A helical minibinder against a PTS EIIA type-4 domain protein

The starting design is a 92-residue minibinder that lays its second and third helices against a mostly helical face of the target, a PTS EIIA type-4 domain-containing protein from unclassified bacteria. The target sequence may be only one domain of that protein. All structures and outcomes here are computational predictions, untested by experiment.

Target sequence: MNPNVELPRALVITHGEIAREMTHVVEMILGPVKGLEAMTNNGKSTDDITRTVGAWLEEPGPACVFIDDFGGSCATAARLAAKDRPDVAIVAGVNLAMLLGFITWRDSTEFPELVRKIIQKSREAITEIGAGS

Starting binder sequence: SKEEVREYADEIYAYAQSVEDPELSRRLSIRALGVQIGFSMYLADGGEDDPADFLEILEATMRANDAASQGLPEDRRFRARLDRLYELVEAL

The two are predicted to dock like this:
């Protein structure tokens, strides 16, 4: 654990209410957490999303924007909002495992490694039951 | 072994699901879900790494569980299972 590292923040953006439900479940598992926020892209243009994410990114420090789909307007908006922020990661295909790992490991893992770790571990945890016996 | 840990984590979830009070069952099941997700991420990495990552998730989940505990017999039995799991993971 590195107590001197500023804690990375997360913004989860999805279609519908998925982001809100995911962050709610994470808080039900871990208790209240700081720096975990949810947003829906329903009814918002790419410009609206870019502006909102940009405002959220005004707080300095490492941050991760989690989105549901790589090819959607969320991905375009997040990239635009974070264009000049090398300390911001954008991760598509969010799931509960990614968020659980992000929140749990962020105070003991350097941010670039944290991002790689949650992607790797969550992808590998997607398994067919019984197939690996 | 990892198989023993996986089986025990699954048993913890099954215990939580077996609790008759729906609200208590839901609360305990959510904690058990966090444990299962944490272990799935550890198992998927092949388990050659230090189990510290899984222990961090387990410790965070145990703290959240303690904060929500109502002191009921089901809470104590669930906590005892988490303690046993922690010991099994430490032995890896």
């Amino acid at each position: 654990m590195n107590p001197n590292v500023e804690l990375p923040r997360a913004l989860v953006i999805t279609h519908g209410e998925i982001a809100r439900e995911m962050t709610h479940v994470v808080e039900m598992i871990l208790g209240p957490v700081k720096g975990l926020e949810a947003m829906t892209n329903n009814g918002k243009s790419t410009d609206d999303i870019t502006r909102t994410v940009g405002a959220w990114l005004e707080e300095p420090g490492p941050a991760c924007v989690f989105i549901d789909d790589f090819g959607g307007s969320c991905a375009t908006a997040a990239r635009l909002a974070a264009k000049d922020r090398p300390d911001v990661a954008i991760v598509a295909g969010v799931n509960l495992a990614m968020l659980l790992g992000f929140i749990t490991w962020r105070d003991s893992t350097e941010f670039p490694e944290l991002v790689r770790k949650i992607i790797q571990k969550s992808r590998e945890a997607i398994t067919e039951i019984g197939a690996g016996s | 072994s990892k198989e023993e840990v996986r089986e025990y984590a699954d048993e913890i979830y099954a215990y939580a699901q077996s609790v008759e009070d729906p609200e208590l069952s839901r609360r305990l099941s959510i904690r058990a879900l966090g444990v299962q997700i944490g272990f799935s991420m550890y198992l998927a990495d092949g388990g050659e790494d230090d189990p510290a990552d899984f222990l961090e998730i387990l410790e965070a989940t145990m703290r959240a569980n303690d904060a929500a505990s109502q002191g009921l017999p089901e809470d104590r039995r669930f906590r005892a299972r988490l303690d046993r799991l922690y010991e099994l993971v430490e032995a890896l």

On binder helix 2, I30 rests against target M28 and I29, and R31 donates a hydrogen bond to the M28 backbone. Binder I37 covers target L96, A97 and L100, while M41 lies among target A97, W105 and K121. Binder A44 meets target E124, and D45 forms a salt bridge with target K121.

On helix 3, binder D53, E56 and I57 surround target W105. D53 also makes a backbone hydrogen bond with W105 and pairs with target K117, E56 hydrogen-bonds to target S108, and I57 reaches target T104. Farther along, binder A64 touches target L30. Each candidate makes one or two swaps in the running best, initially the starting design, and is compared with it.

Candidate 1. A44K + D53L scores below the running best. Binder L53 still leans on target W105, but the backbone hydrogen bond is gone, and leucine has no charge to pair with target K117. K44 leaves target E124 and only grazes T127, while binder S40 gains contact with target A125. Losing the polar bonds at 53 is a plausible cost, though the two swaps are not separated.

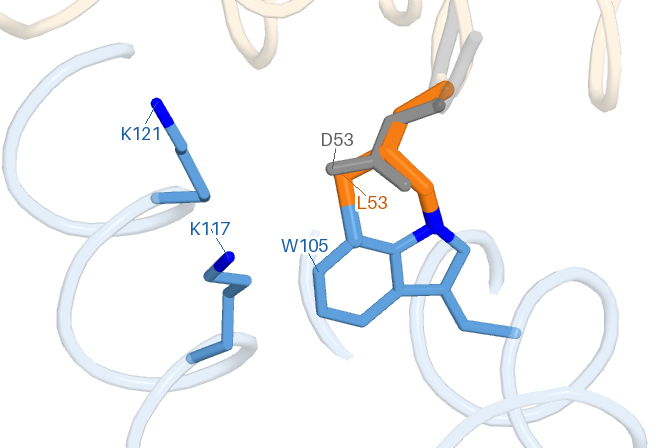
D53L beside target W105, K117 and K121, with the old side chain in gray, the new one in orange and target residues in blue. Dashes in these pictures mark polar contacts in a single prediction; the text counts only contacts that most of the models share.

Candidate 2. M41H + I57V is predicted to be strongly deleterious. The model cannot place this binder with confidence, so the new contacts are unknown. Both original residues lie against target W105. Histidine is stiffer and more polar than methionine, and valine is shorter than isoleucine, so either could spoil the fit there.

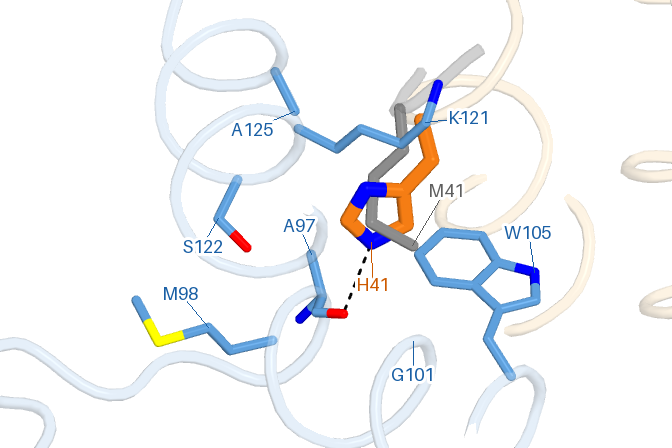
M41H among target A97, G101, W105 and K121.

Candidate 3. M41F + E56F is predicted to be damaging, and its binding geometry is also uncertain. A rigid ring at binder position 41 may not follow the space between target A97, W105 and K121 as flexible methionine does. F56 also lacks a group that could hydrogen-bond to target S108. Neither explanation can be singled out.

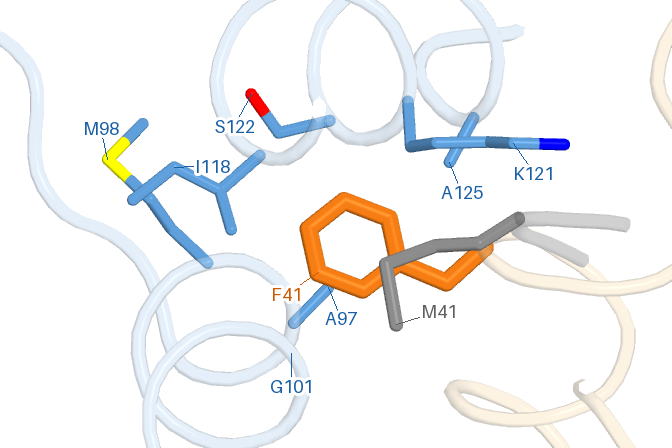
M41F near target A97, G101, K121 and A125.

Candidate 4. T61Y + A64S scores far below the running best, with no reliable placement of the binder. The original T61 skims target I29 and L30, and A64 rests on L30. Tyrosine may be too bulky here, or serine a poor partner for leucine, but both ideas are guesses.

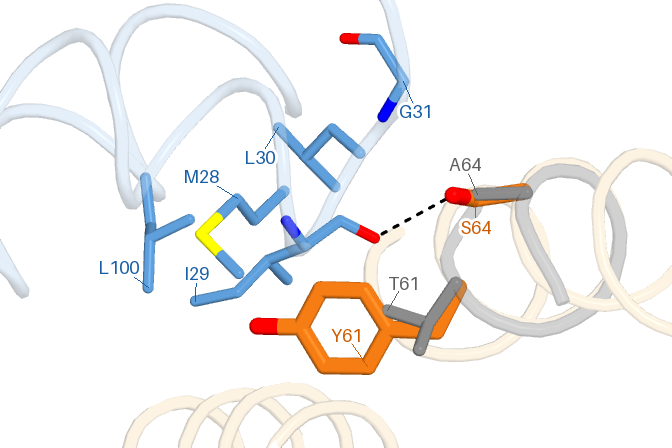
A64S and T61Y beside target M28, I29, L30 and G31.

Candidate 5. E56S is predicted to be neutral, and the starting design remains the running best. Serine gives up the hydrogen bond to target S108 and keeps only faint contact with target T104 and W105. The glutamate's contacts apparently contribute little, perhaps because water can replace a polar bond like this one.

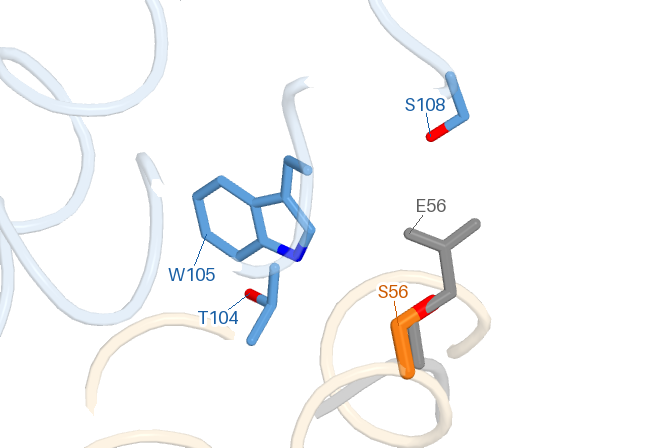
E56S beside target T104, W105 and S108.

Candidate 6. L33I + A64M is predicted to destabilize the complex. Binder position 33 has no lasting contact with the target as either residue, while M64 extends from target L30 to G31. The contacts do not explain the decline. Methionine may fit this loop poorly, or the branched isoleucine may disturb the binder's own helix.

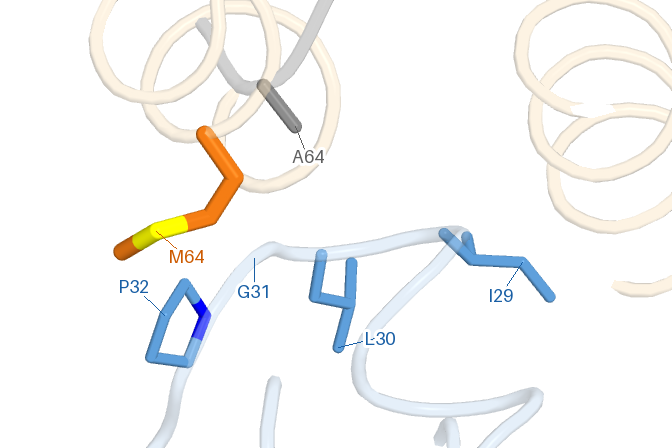
A64M next to target I29, L30, G31 and P32.

Candidate 7. A60K + T61I scores above the running best, and both swaps are carried forward. Where alanine hardly reached target L30, binder K60 lies along target T104 and forms a salt bridge with D107. I61 turns threonine's glancing contact into packing against target I29. Lysine suits a site with an acid at its far end, and isoleucine suits a nonpolar neighbor, so either or both may supply the gain.

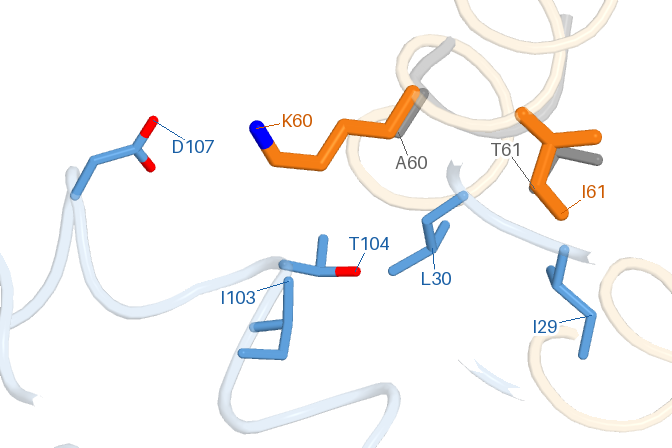
A60K and T61I with target I29, L30, T104 and D107.

Candidate 8. D45N + A64L is predicted to be severely damaging. In the running best, binder D45 sits near the like-charged target E124. Asparagine removes that repulsion but only brushes target Q120 and E124. L64 spreads over target I29, L30 and G31, and binder R31 loses its hydrogen bond to the target M28 backbone. Leaving that backbone group without a partner may outweigh the extra packing, although D45N could contribute too.

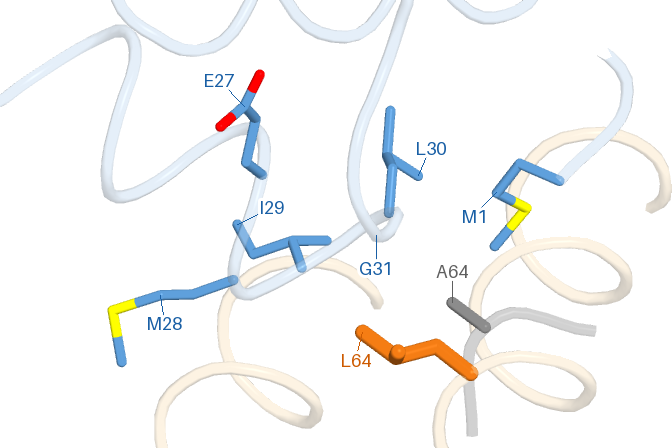
A64L against target M28, I29, L30 and G31.

Candidate 9. M41R is predicted to destabilize the complex greatly. Arginine keeps contact with target A97 but loses W105 and K121. The disruption spreads to helix 3, where binder D53 loses its backbone hydrogen bond to target W105, I57 leaves that ring, and E56 releases target S108. A positive charge probably fits badly in this largely nonpolar space beside a target lysine, and M41 appears to support the surrounding contacts.

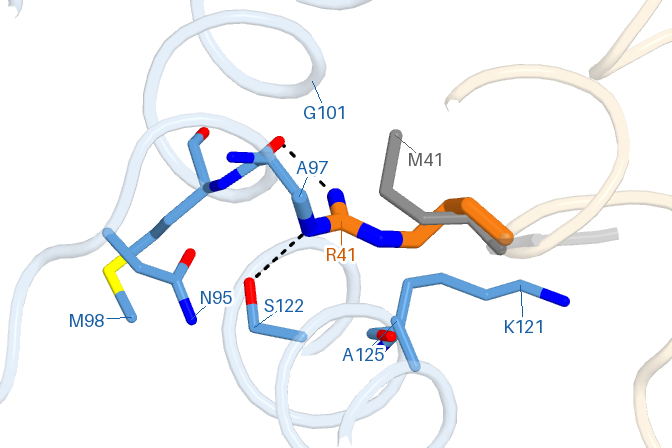
M41R among target A97, G101, K121 and A125.

Candidate 10. With E56D + A64L, the design scores below the running best. The shorter binder D56 still touches target W105 but no longer bonds to S108. L64 again covers target I29, L30 and G31, and again binder R31 loses its bond to target M28. Since E56S dropped the S108 bond harmlessly, the leucine is the likelier cause.

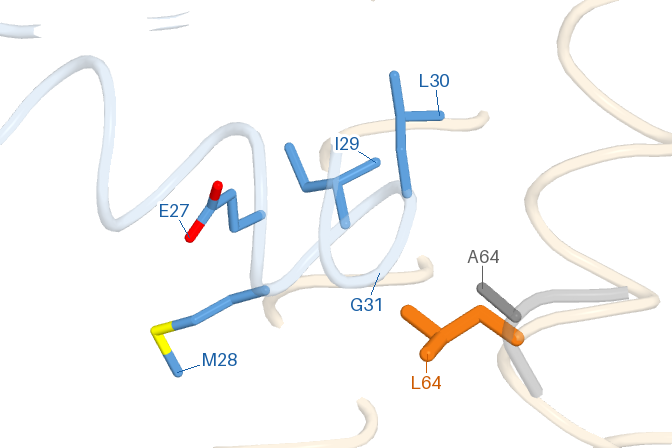
A64L with target E27, M28, I29, L30 and G31.

Candidate 11. A64H + D75E is predicted to be beneficial, and both swaps join the running best. Binder H64 lies against target L30 and G31 and hydrogen-bonds to the M28 backbone. Binder R31 loses its own bond there, as it did with leucine, but histidine supplies a replacement. Position 75, on binder helix 4, has no persistent target contact before or after. This points to H64, though the pair does not isolate it.

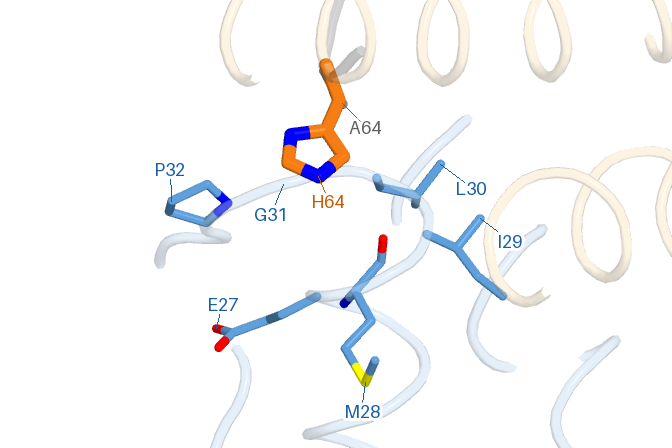
A64H beside target M28, I29, L30 and G31.

Candidate 12. R31H + D45K is predicted to be deleterious. Binder R31 is by now only loosely touching target M28 and I29, and H31 gains a hydrogen bond to the M28 backbone. D45 is paired with target K121 in this running best, though still close to E124. K45 forfeits that salt bridge and only skims target E124 and T127. The charge reversal may cost more than the new bond returns.

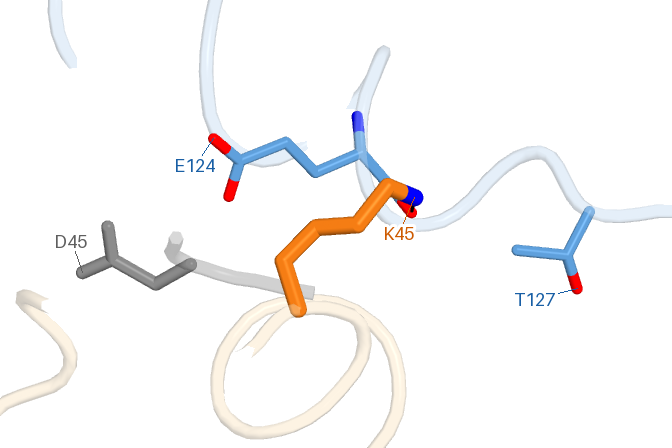
D45K near target E124 and T127, with the old binder superimposed on the new pose.

Candidate 13. A44G scores level with the running best and is not kept. Without its methyl group, binder position 44 nearly loses touch with target E124, while binder S40 gains contact with target A125. Either the alanine contact matters little or the new one makes up for it.

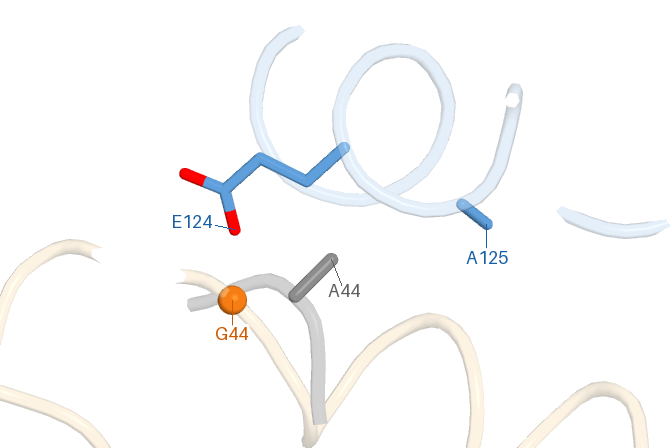
A44G beside target E124 and A125.

Candidate 14. E56D is predicted to be tolerated, with no gain, so E56 stays. Aspartate loses the bond to target S108 and makes only light contact with target T104 and W105. This agrees with E56S and strengthens the suspicion that A64L caused the decline in candidate 10.

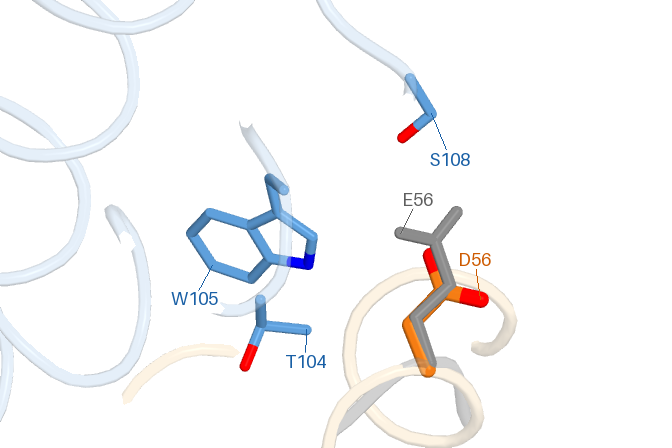
E56D near target T104, W105 and S108.

Candidate 15. S40D leaves the prediction essentially unchanged and is not adopted. Both serine and aspartate sit at the fringe of target A125. The added charge finds no partner, which suggests that this binder position is peripheral.

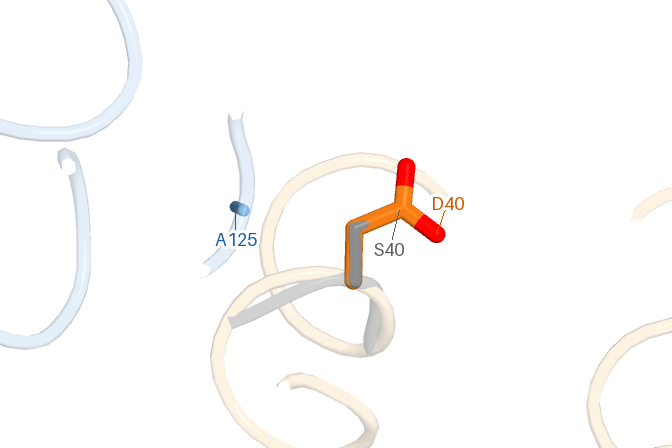
S40D next to target A125.

Candidate 16. I57M is predicted to stabilize the complex and becomes the running best. Binder M57 keeps target T104 and W105 and also reaches L100, probably because its longer, unbranched chain fills the nonpolar space better. Nearby, binder K60 gains a hydrogen bond to the target T104 backbone. Binder E56 settles against T104 too, although this brings it near the like-charged target D107.

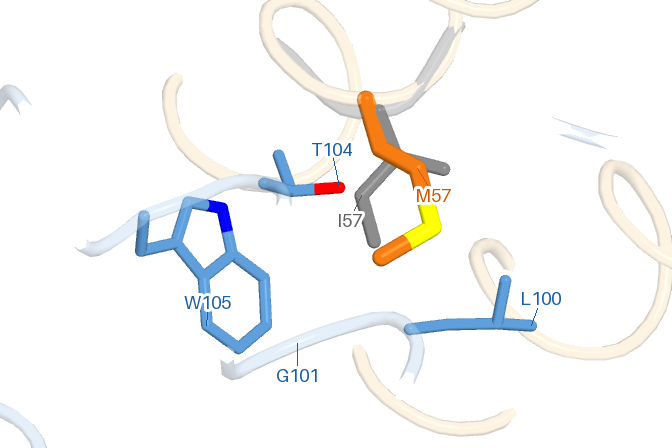
I57M among target L100, G101, T104 and W105.

Candidate 17. For K60S + I61A, the design scores far below the running best. Binder S60 loses the packing and hydrogen bond at target T104 and the salt bridge with D107, leaving a faint contact with L30. A61 only grazes target I29 and L30. Binder E56 also slips off target T104 and W105, and M57 off W105. The two longer side chains appear to hold helix 3 in place, though their shares remain unknown.

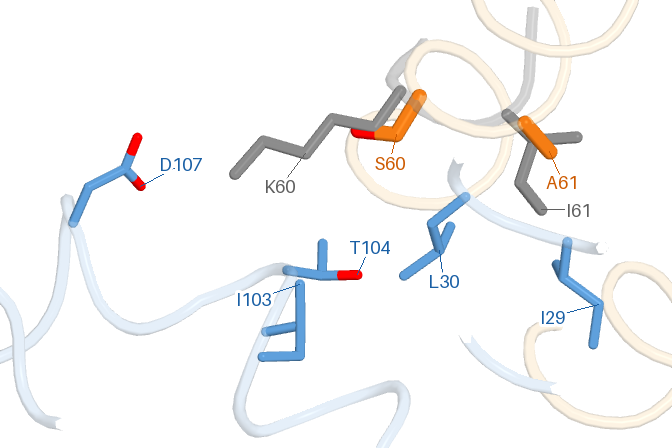
K60S and I61A with target I29, L30, T104 and D107.

Candidate 18. H64L is predicted to be highly deleterious. Leucine touches target I29 as well as L30 and G31, but cannot hydrogen-bond to the M28 backbone. Binder K60 also loses its bond to target T104. This single swap shows a clear predicted preference for histidine, probably because it can both cover the loop and satisfy a backbone group.

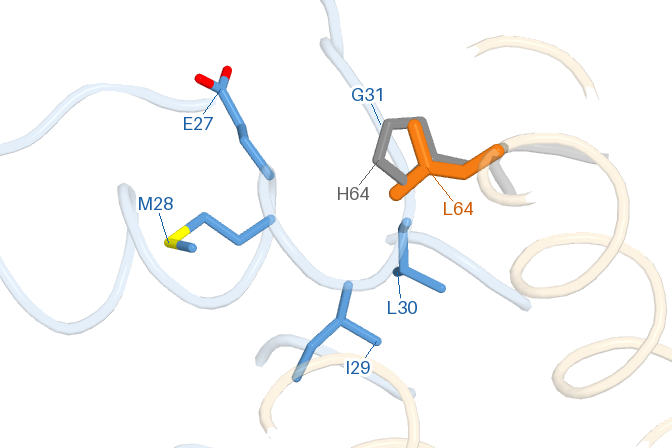
H64L against target M28, I29, L30 and G31.

Candidate 19. E56Q is predicted to be neutral and is not carried forward. Glutamine stays against target W105 and removes the repulsion with D107, but loses T104 and the bond to S108. Binder M57 loses contact with target W105, and K60 its hydrogen bond to target T104. The changes may offset one another, or these particular contacts may count for little.

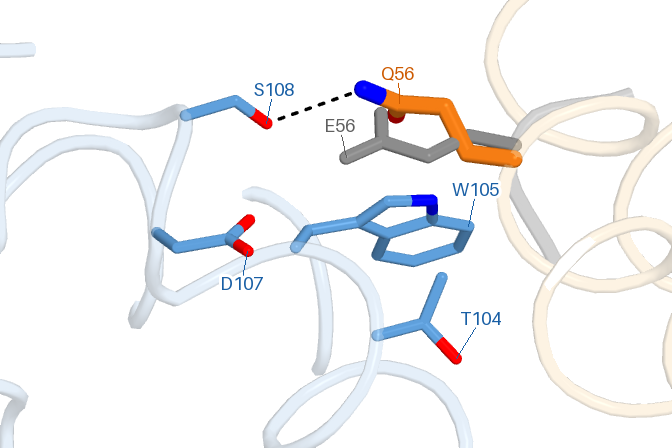
E56Q beside target T104, W105, D107 and S108.

The best design overall is candidate 16, which carries I57M + A60K + T61I + A64H + D75E. It scores far above the starting design, and its interface is predicted with confidence.

Final binder sequence: SKEEVREYADEIYAYAQSVEDPELSRRLSIRALGVQIGFSMYLADGGEDDPADFLEMLEKIMRHNDAASQGLPEERRFRARLDRLYELVEAL

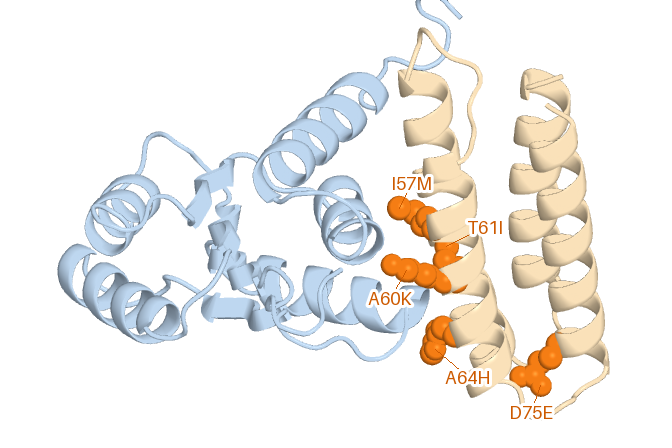
The whole final complex, with the target in pale blue, the binder in pale orange and side chains that differ from the start as orange spheres.

The predictions favor a nonpolar center with well-placed polar groups around it. Flexible methionines suit binder positions 41 and 57, on the patch formed by target A97, L100, T104 and W105. Binder I30 and I37 add nonpolar contact throughout, though neither is varied. Lysine at 60 and isoleucine at 61 are favored as a pair, reaching target D107 and I29. At 64 the preferred residue is histidine, which covers target L30 and G31 while bonding to the M28 backbone. Aspartates at binder 45 and 53 pair with target K121 and K117 and look worth keeping, although they are only changed alongside other swaps.

The predictions argue against arginine at binder 41, leucine at 64, and shortening 60 and 61 together. Rings at 41, methionine at 64 and tyrosine at 61 also fare poorly, but only in double swaps. Binder positions 40, 44 and 56 tolerate the small or polar replacements tried singly, with no predicted gain.